Client: The target is a pyridoxamine 5'-phosphate oxidase family protein from an Actinomycetota bacterium: MMIELSKETVLETLDPAECRRLLSTAVVGRVGLVVGDLAYVLPVNYALAADLVVFRTAQGSAFDRLARDRALTFEIDHVDPGFHAGWSVMAIGWGIGLEDHIAPEALHALQLRPWGMGSIPGWVGIRIDELTGRRIIALPRGMP

My starting design is a 63-residue minibinder: MSEKAKGELESEFEKAGNDAKKLIKLVKKINDLIEKYVDKGDPESVAFLKELQSEVMERLMKL

Backbone model:
Amino acid sequence: MMIELSKETVLETLDPAECRRLLSTAVVGRVGLVVGDLAYVLPVNYALAADLVVFRTAQGSAFDRLARDRALTFEIDHVDPGFHAGWSVMAIGWGIGLEDHIAPEALHALQLRPWGMGSIPGWVGIRIDELTGRRIIALPRGMP
Amino acid sequence: MSEKAKGELESEFEKAGNDAKKLIKLVKKINDLIEKYVDKGDPESVAFLKELQSEVMERLMKL
Repeated sequence: MMIELSKETVLETLDPAECRRLLSTAVVGRVGLVVGDLAYVLPVNYALAADLVVFRTAQGSAFDRLARDRALTFEIDHVDPGFHAGWSVMAIGWGIGLEDHIAPEALHALQLRPWGMGSIPGWVGIRIDELTGRRIIALPRGMP
Repeated sequence: MSEKAKGELESEFEKAGNDAKKLIKLVKKINDLIEKYVDKGDPESVAFLKELQSEVMERLMKL
């Protein structure tokens, strides 16, 4: 029996605990920030450290400088191609340089790949102030 | 990832205590495992590993 998945969708708001759990299921996310009239959205490999989303920059790059001491957003998502369902999680927080807060050996042990080119890593953490998320569920035909 | 393997990692974290060298070594080990289970398409194992790595990093931050 084939279920027609294009008939209805249900949007579920996720609580913060589920958002945190989903944040642990991905390895790439998108950092967003606004400078003047422009929004920048860049993919990063990331790790978690307590309430921080940790990512690596090329030290001295424009992104490295702009991600520090500034409000940032961070987004991850997943789409289930078999059922046209998915979820997204967005974190809003404050970007901080980690070089003076976490030992260099610990940061390097995360083995994060840098966004962009550079020989010297920069390390930024987003201290999460707010987590929000949504799940889109495709309902089978005939469900209420 | 088997429950036995998860337990062994948790035991290694407990035994490391506040030994920074052991904790840093564990961060690297967990990262290698994360890469392995990403390649296998096993997000539940990845989630366990990333949460454990987060805890190890938190302890390192407090040293």

Where do they meet?

Consultant: The binder's second and third helices cover a site running from target Arg20 to Val27, across the strand and loops at Tyr46 to Ala50, to the helix carrying Glu105, Ala106, Ala109 and Leu110. Every structure and binding effect here comes from computation, not experiment. Each mutant is compared with the parent, the best design so far.

Client: Binder Ala20, in the second helix, has no steady target contact. What's the verdict on Ala20Lys?

Consultant: Favourable: predicted binding improves greatly, and this becomes the parent. Lys20 has no steady contact either, so the contacts don't explain the gain.

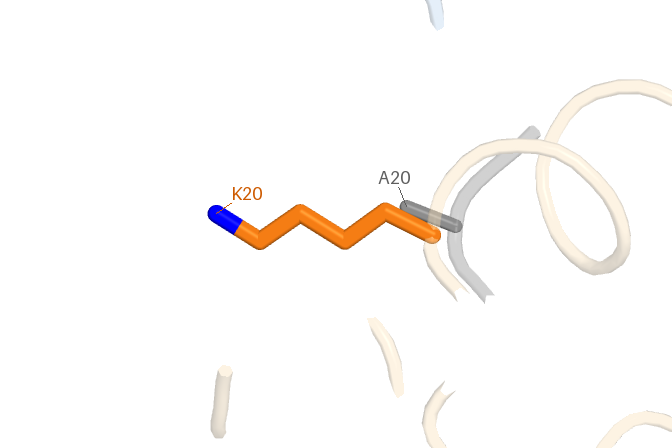
Ala20Lys, with the old side chain gray and the new one orange; target residues, blue in close-ups, are too distant to appear here. Dashes in these pictures mark polar contacts in a single prediction; only those that persist from model to model count as bonds in the text.

Client: In the third helix, Lys50 rests on target Ser24 and Ala26 and hydrogen-bonds to the backbone of Ala26 and Tyr46, while Gln53 touches target Leu110. Tell me whether Lys50Gln with Gln53Arg binds better or worse.

Consultant: Better, by prediction, and both are kept. Gln50 bonds to the target backbone at Ser24, Ala26 and Leu48, and Arg53 still touches Leu110. An amide both donates and accepts hydrogen bonds, which may suit exposed backbone, though either change could be responsible.

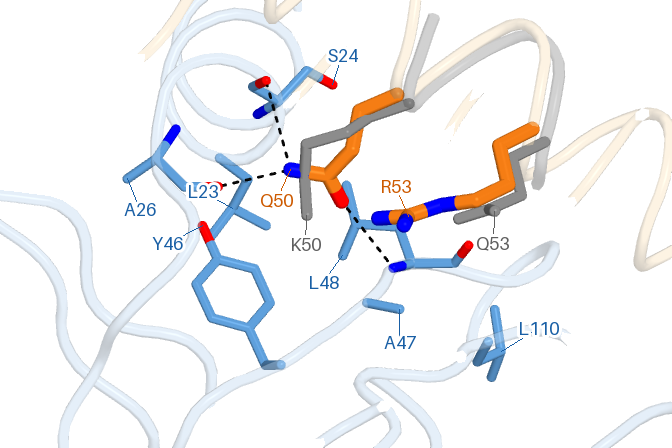
Lys50Gln and Gln53Arg with target Ser24, Ala26, Tyr46, Leu48 and Leu110.

Client: Pro43 lies against target Thr25, and Met57 against target Ala49, Ala106 and Leu110. Can you tell me whether Pro43Thr with Met57Phe improves or worsens binding?

Consultant: It worsens predicted binding sharply. Thr43 still meets Thr25, and Phe57 adds target Ile102 and Leu107, but binder Ser54 and Met61 lose packing, and a salt bridge to target Arg21 goes. The ring may push the helix out of place, but this pair can't show that.

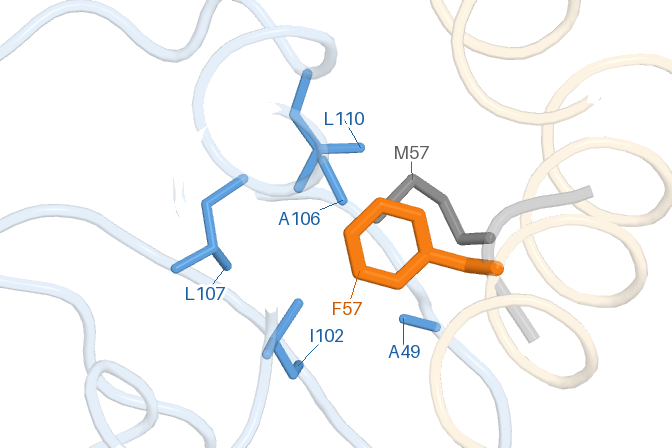
Met57Phe among target Ala49, Ile102, Ala106, Leu107 and Leu110.

Client: Gln50 has those backbone bonds and Met57 its hydrophobic patch. Is Gln50Trp with Met57Phe an improvement or a regression?

Consultant: A large predicted regression, with no reliable placement on the target. Two aromatic rings may be too bulky, and tryptophan can't reproduce the amide's bonds.

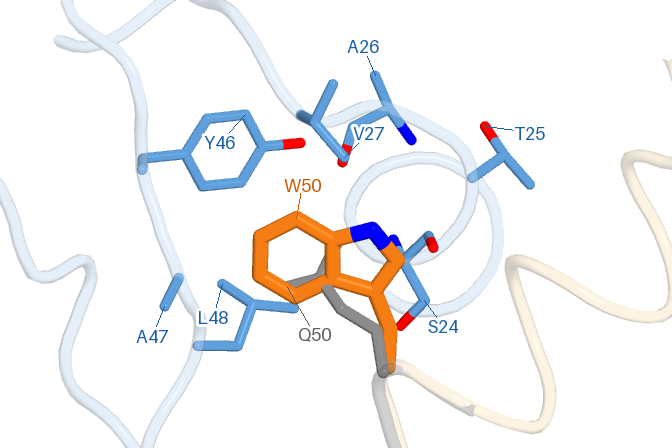
Gln50Trp, laid onto the parent's pose, near target Ser24, Ala26 and Leu48.

Client: Binder Lys40 has no steady contact. Binder Ala47 touches target Ser24 and Thr25, with a backbone bond to Ser24. True or false: Lys40Ala with Ala47Gly would boost affinity.

Consultant: True, predicted affinity goes up, and both carry forward. Ala40 makes no steady contact, while Gly47 keeps the bond to Ser24. Losing the methyl group may let the helix sit closer.

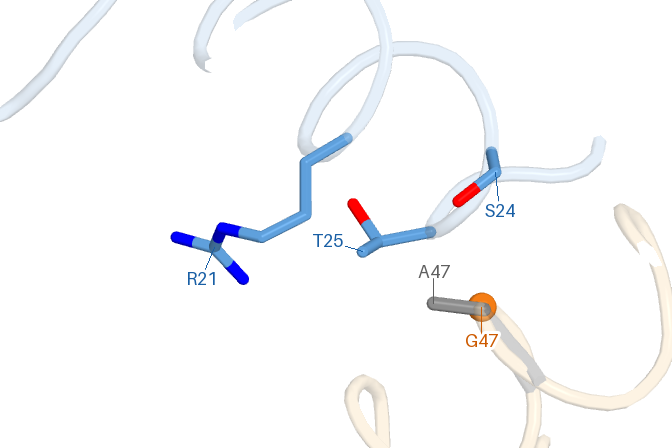
Ala47Gly beside target Arg21, Ser24 and Thr25.

Client: Neither Asp32 nor Ala40 steadily touches the target. How would Asp32Ser with Ala40Lys change engagement?

Consultant: Predicted engagement is about the same, so the parent stays. Neither new residue makes steady contact. Since restoring Lys40 has no apparent cost here, Gly47 probably supplied the previous gain.

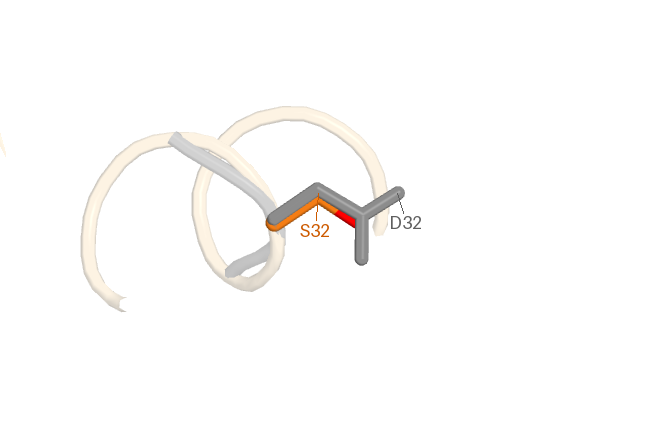
Asp32Ser, with no target residue near enough to draw.

Client: In this parent, binder Lys20 forms a salt bridge with target Glu105, and Glu58 rests on target Ala50. What's the verdict on Lys20Asn with Glu58His?

Consultant: Unfavourable, with much weaker predicted binding and no dependable pose. Neutral asparagine can't form the salt bridge, a plausible cause, though His58 may contribute.

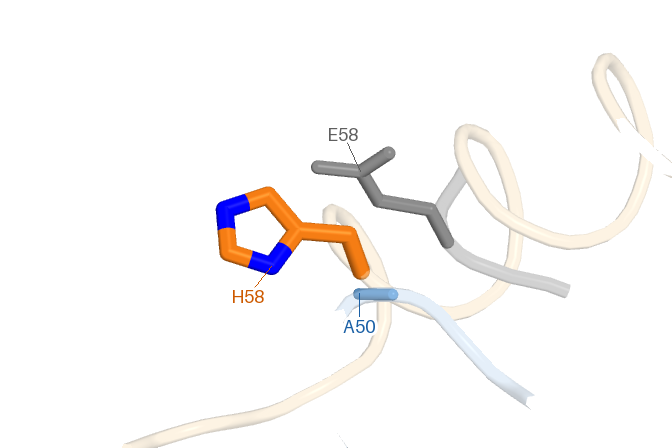
Glu58His next to target Ala50.

Client: Binder Ile24 sits against target Glu105 and Ala109. Tell me whether Ile24Arg leaves binding better or worse.

Consultant: Worse, as modelled. Arg24 touches the same residues, but the bridge from binder Lys20 to Glu105 disappears. A second positive charge one helical turn away may displace the lysine.

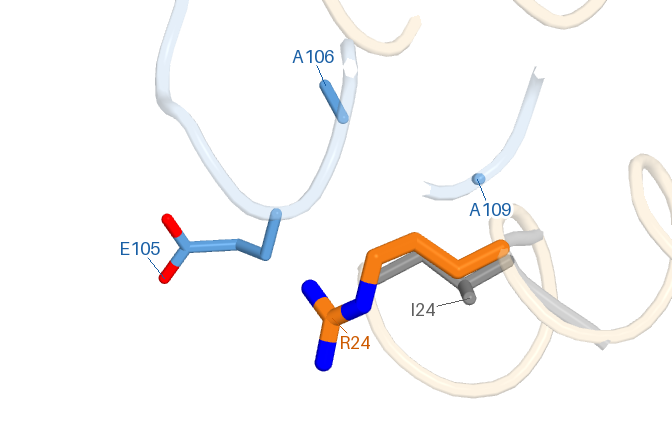
Ile24Arg facing target Glu105, Ala106 and Ala109.

Client: Pro43 now only grazes target Thr25. Glu51 touches target Ser24 and forms a salt bridge with target Arg20. Does Pro43Arg with Glu51Leu improve or worsen binding?

Consultant: It improves predicted binding, giving a new parent. Arg43 lies against Thr25 and hydrogen-bonds to it, while Leu51 keeps the Ser24 contact without the bridge. The new bond or the greasier packing may outweigh an exposed charge pair, but their shares are unknown.

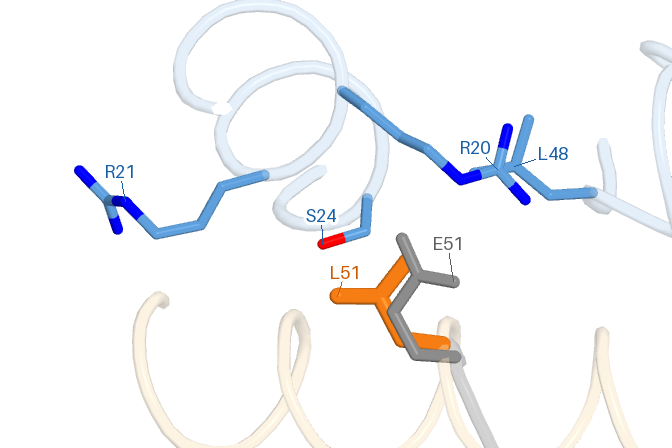
Glu51Leu near target Arg20, Arg21, Ser24 and Leu48.

Client: Arg43 holds target Thr25, and Arg53 leans on target Leu110. Is Arg43Ser with Arg53Val an improvement or a regression?

Consultant: A steep regression in the prediction, and the binder's position becomes uncertain. Both replacements are short and may not reach their partners, and valine is also a poor helix former.

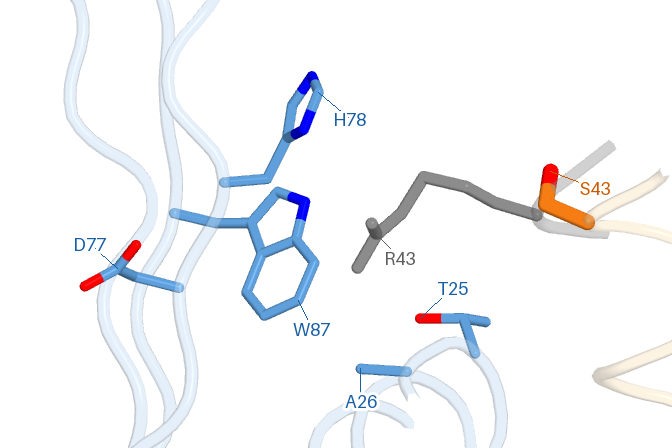
Arg43Ser with target Thr25, Ala26, Asp77, His78 and Trp87.

Client: Binder Lys20 pairs with target Glu105, and Glu58 touches target Ala50. True or false: Lys20Val with Glu58Leu would raise affinity.

Consultant: False; predicted affinity drops a long way. Leu58 still touches Ala50, but Val20 has no steady partner. Both mutants that remove the lysine fare badly, which points to its charge, although both also alter position 58.

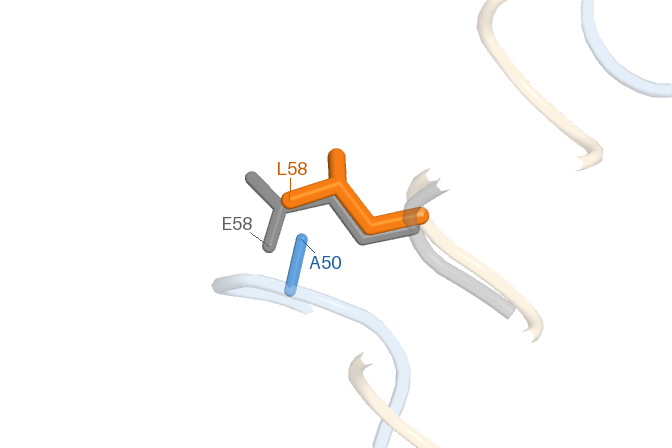
Glu58Leu beside target Ala50.

Client: Lys28 rests on target Gln111, and Ile34 just brushes target Val27. How would Lys28Glu with Ile34Val change engagement?

Consultant: It weakens modelled engagement. Glu28 only skims target Ala109 and Gln111, Val34 remains marginal, and binder Gln50 loses its hold on target Leu48. Lysine's longer chain may reach Gln111 better, though the smaller Val34 could also shift the helices.

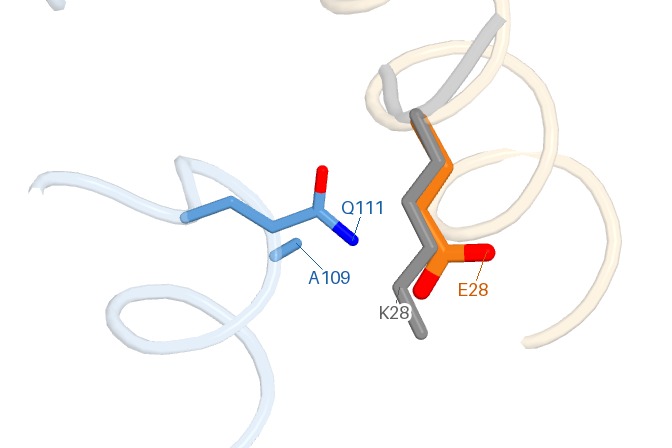
Lys28Glu near target Ala109 and Gln111.

Client: Gln50 bonds to the target backbone at Ser24, Ala26 and Leu48, and Met57 touches target Ala49, Ala106 and Leu110. What's the verdict on Gln50Asn with Met57Ile?

Consultant: Unfavourable: predicted binding is far weaker. Asn50 keeps two backbone partners but misses Leu48, Ile57 misses Ala106, and Gly47 loses its bond to target Ser24. Each replacement keeps similar chemistry with less reach, so length probably matters at one or both positions.

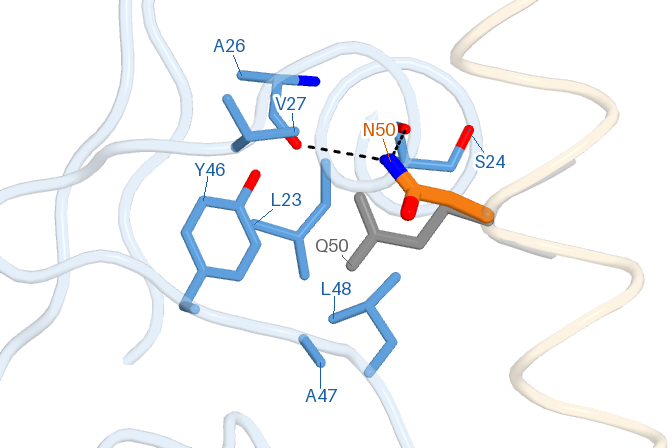
Gln50Asn among target Ser24, Ala26, Tyr46 and Leu48.

Client: Starting from those same three backbone partners, tell me whether Gln50Val alone binds better or worse.

Consultant: Much worse, by prediction, with no settled binding arrangement. Valine's side chain can't hydrogen-bond, so it probably leaves the target backbone unsatisfied. This single change shows that the model depends on position 50.

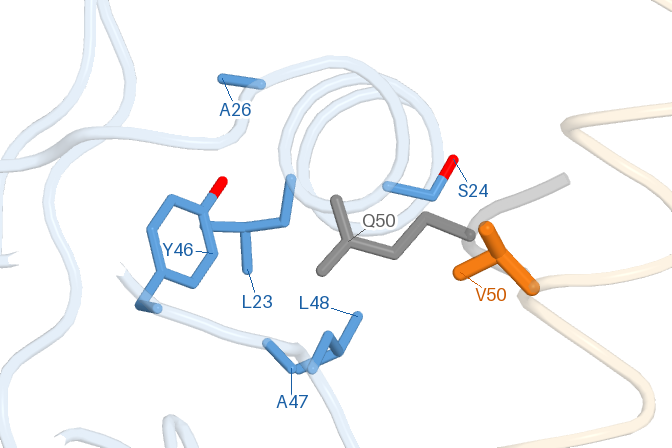
Gln50Val near target Ser24, Ala26, Tyr46 and Leu48.

Client: Met57 lies between target Ala49, Ala106 and Leu110. Can you tell me whether Met57Phe alone improves or worsens binding?

Consultant: It worsens predicted binding greatly. Phe57 keeps those contacts and adds target Ile102, but binder Ile24, Arg53 and Met61 each lose a contact. The rigid ring seems to prop the surfaces apart where flexible methionine fits, and could account for much of the loss in both earlier Phe57 mutants.

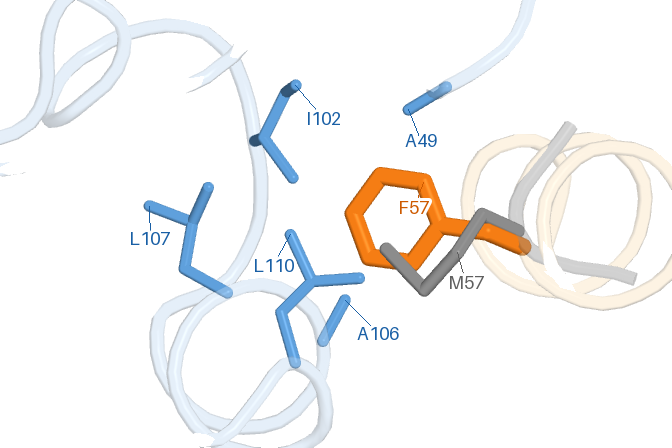
Met57Phe with target Ala49, Ile102, Ala106, Leu107 and Leu110.

Client: Asn31 hydrogen-bonds to target Gln111 and the backbone of Ala109 and Leu110, while Gly47 bonds to target Ser24. Is Asn31Ile with Gly47Leu an improvement or a regression?

Consultant: A major predicted regression, without a trustworthy pose. Isoleucine can't make the amide's bonds, and leucine likely crowds a close approach. Either could be enough.

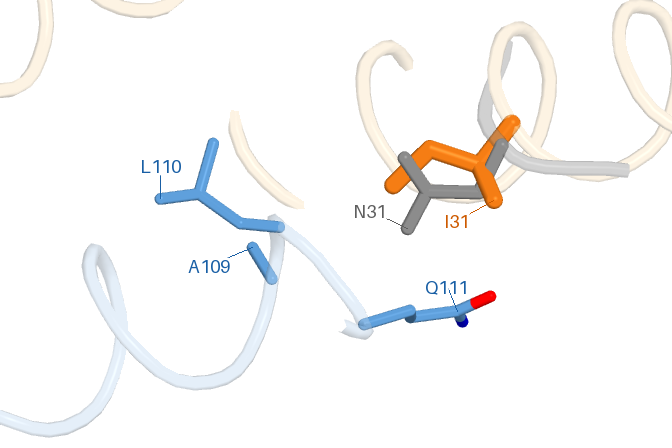
Asn31Ile beside target Ala109, Leu110 and Gln111.

Client: Which design is best overall?

Consultant: The one carrying Ala20Lys, Lys40Ala, Pro43Arg, Ala47Gly, Lys50Gln, Glu51Leu and Gln53Arg, predicted to bind far better than the start, with a confidently modelled interface: MSEKAKGELESEFEKAGNDKKKLIKLVKKINDLIEKYVDAGDRESVGFLQLLRSEVMERLMKL

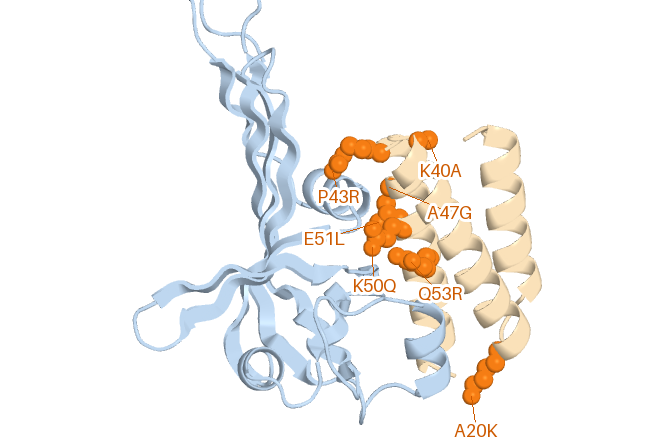
The final complex, with the target pale blue, the binder pale orange and side chains that differ from the start as orange spheres.

Client: So what does this target want from a binder?

Consultant: The predictions favour glutamine at binder position 50, long and polar enough to bond to the target backbone at Ser24, Ala26 and Leu48, and flexible methionine at 57, between target Ala49, Ala106 and Leu110. They also favour lysine at binder 20, opposite target Glu105, with isoleucine beside it at 24.

On evidence from paired changes only, they prefer glycine at binder 47 against target Ser24, with leucine at 51, arginines at 43 and 53 reaching target Thr25 and Leu110, and Asn31 and Lys28 near target Gln111. Binder positions 32 and 40 look tolerant.

They argue against a ring at 57, arginine at 24, bulk at 47, and shortening or removing the amide at 50. A residue that touches more of the target can still lower predicted binding when its neighbours lose their contacts.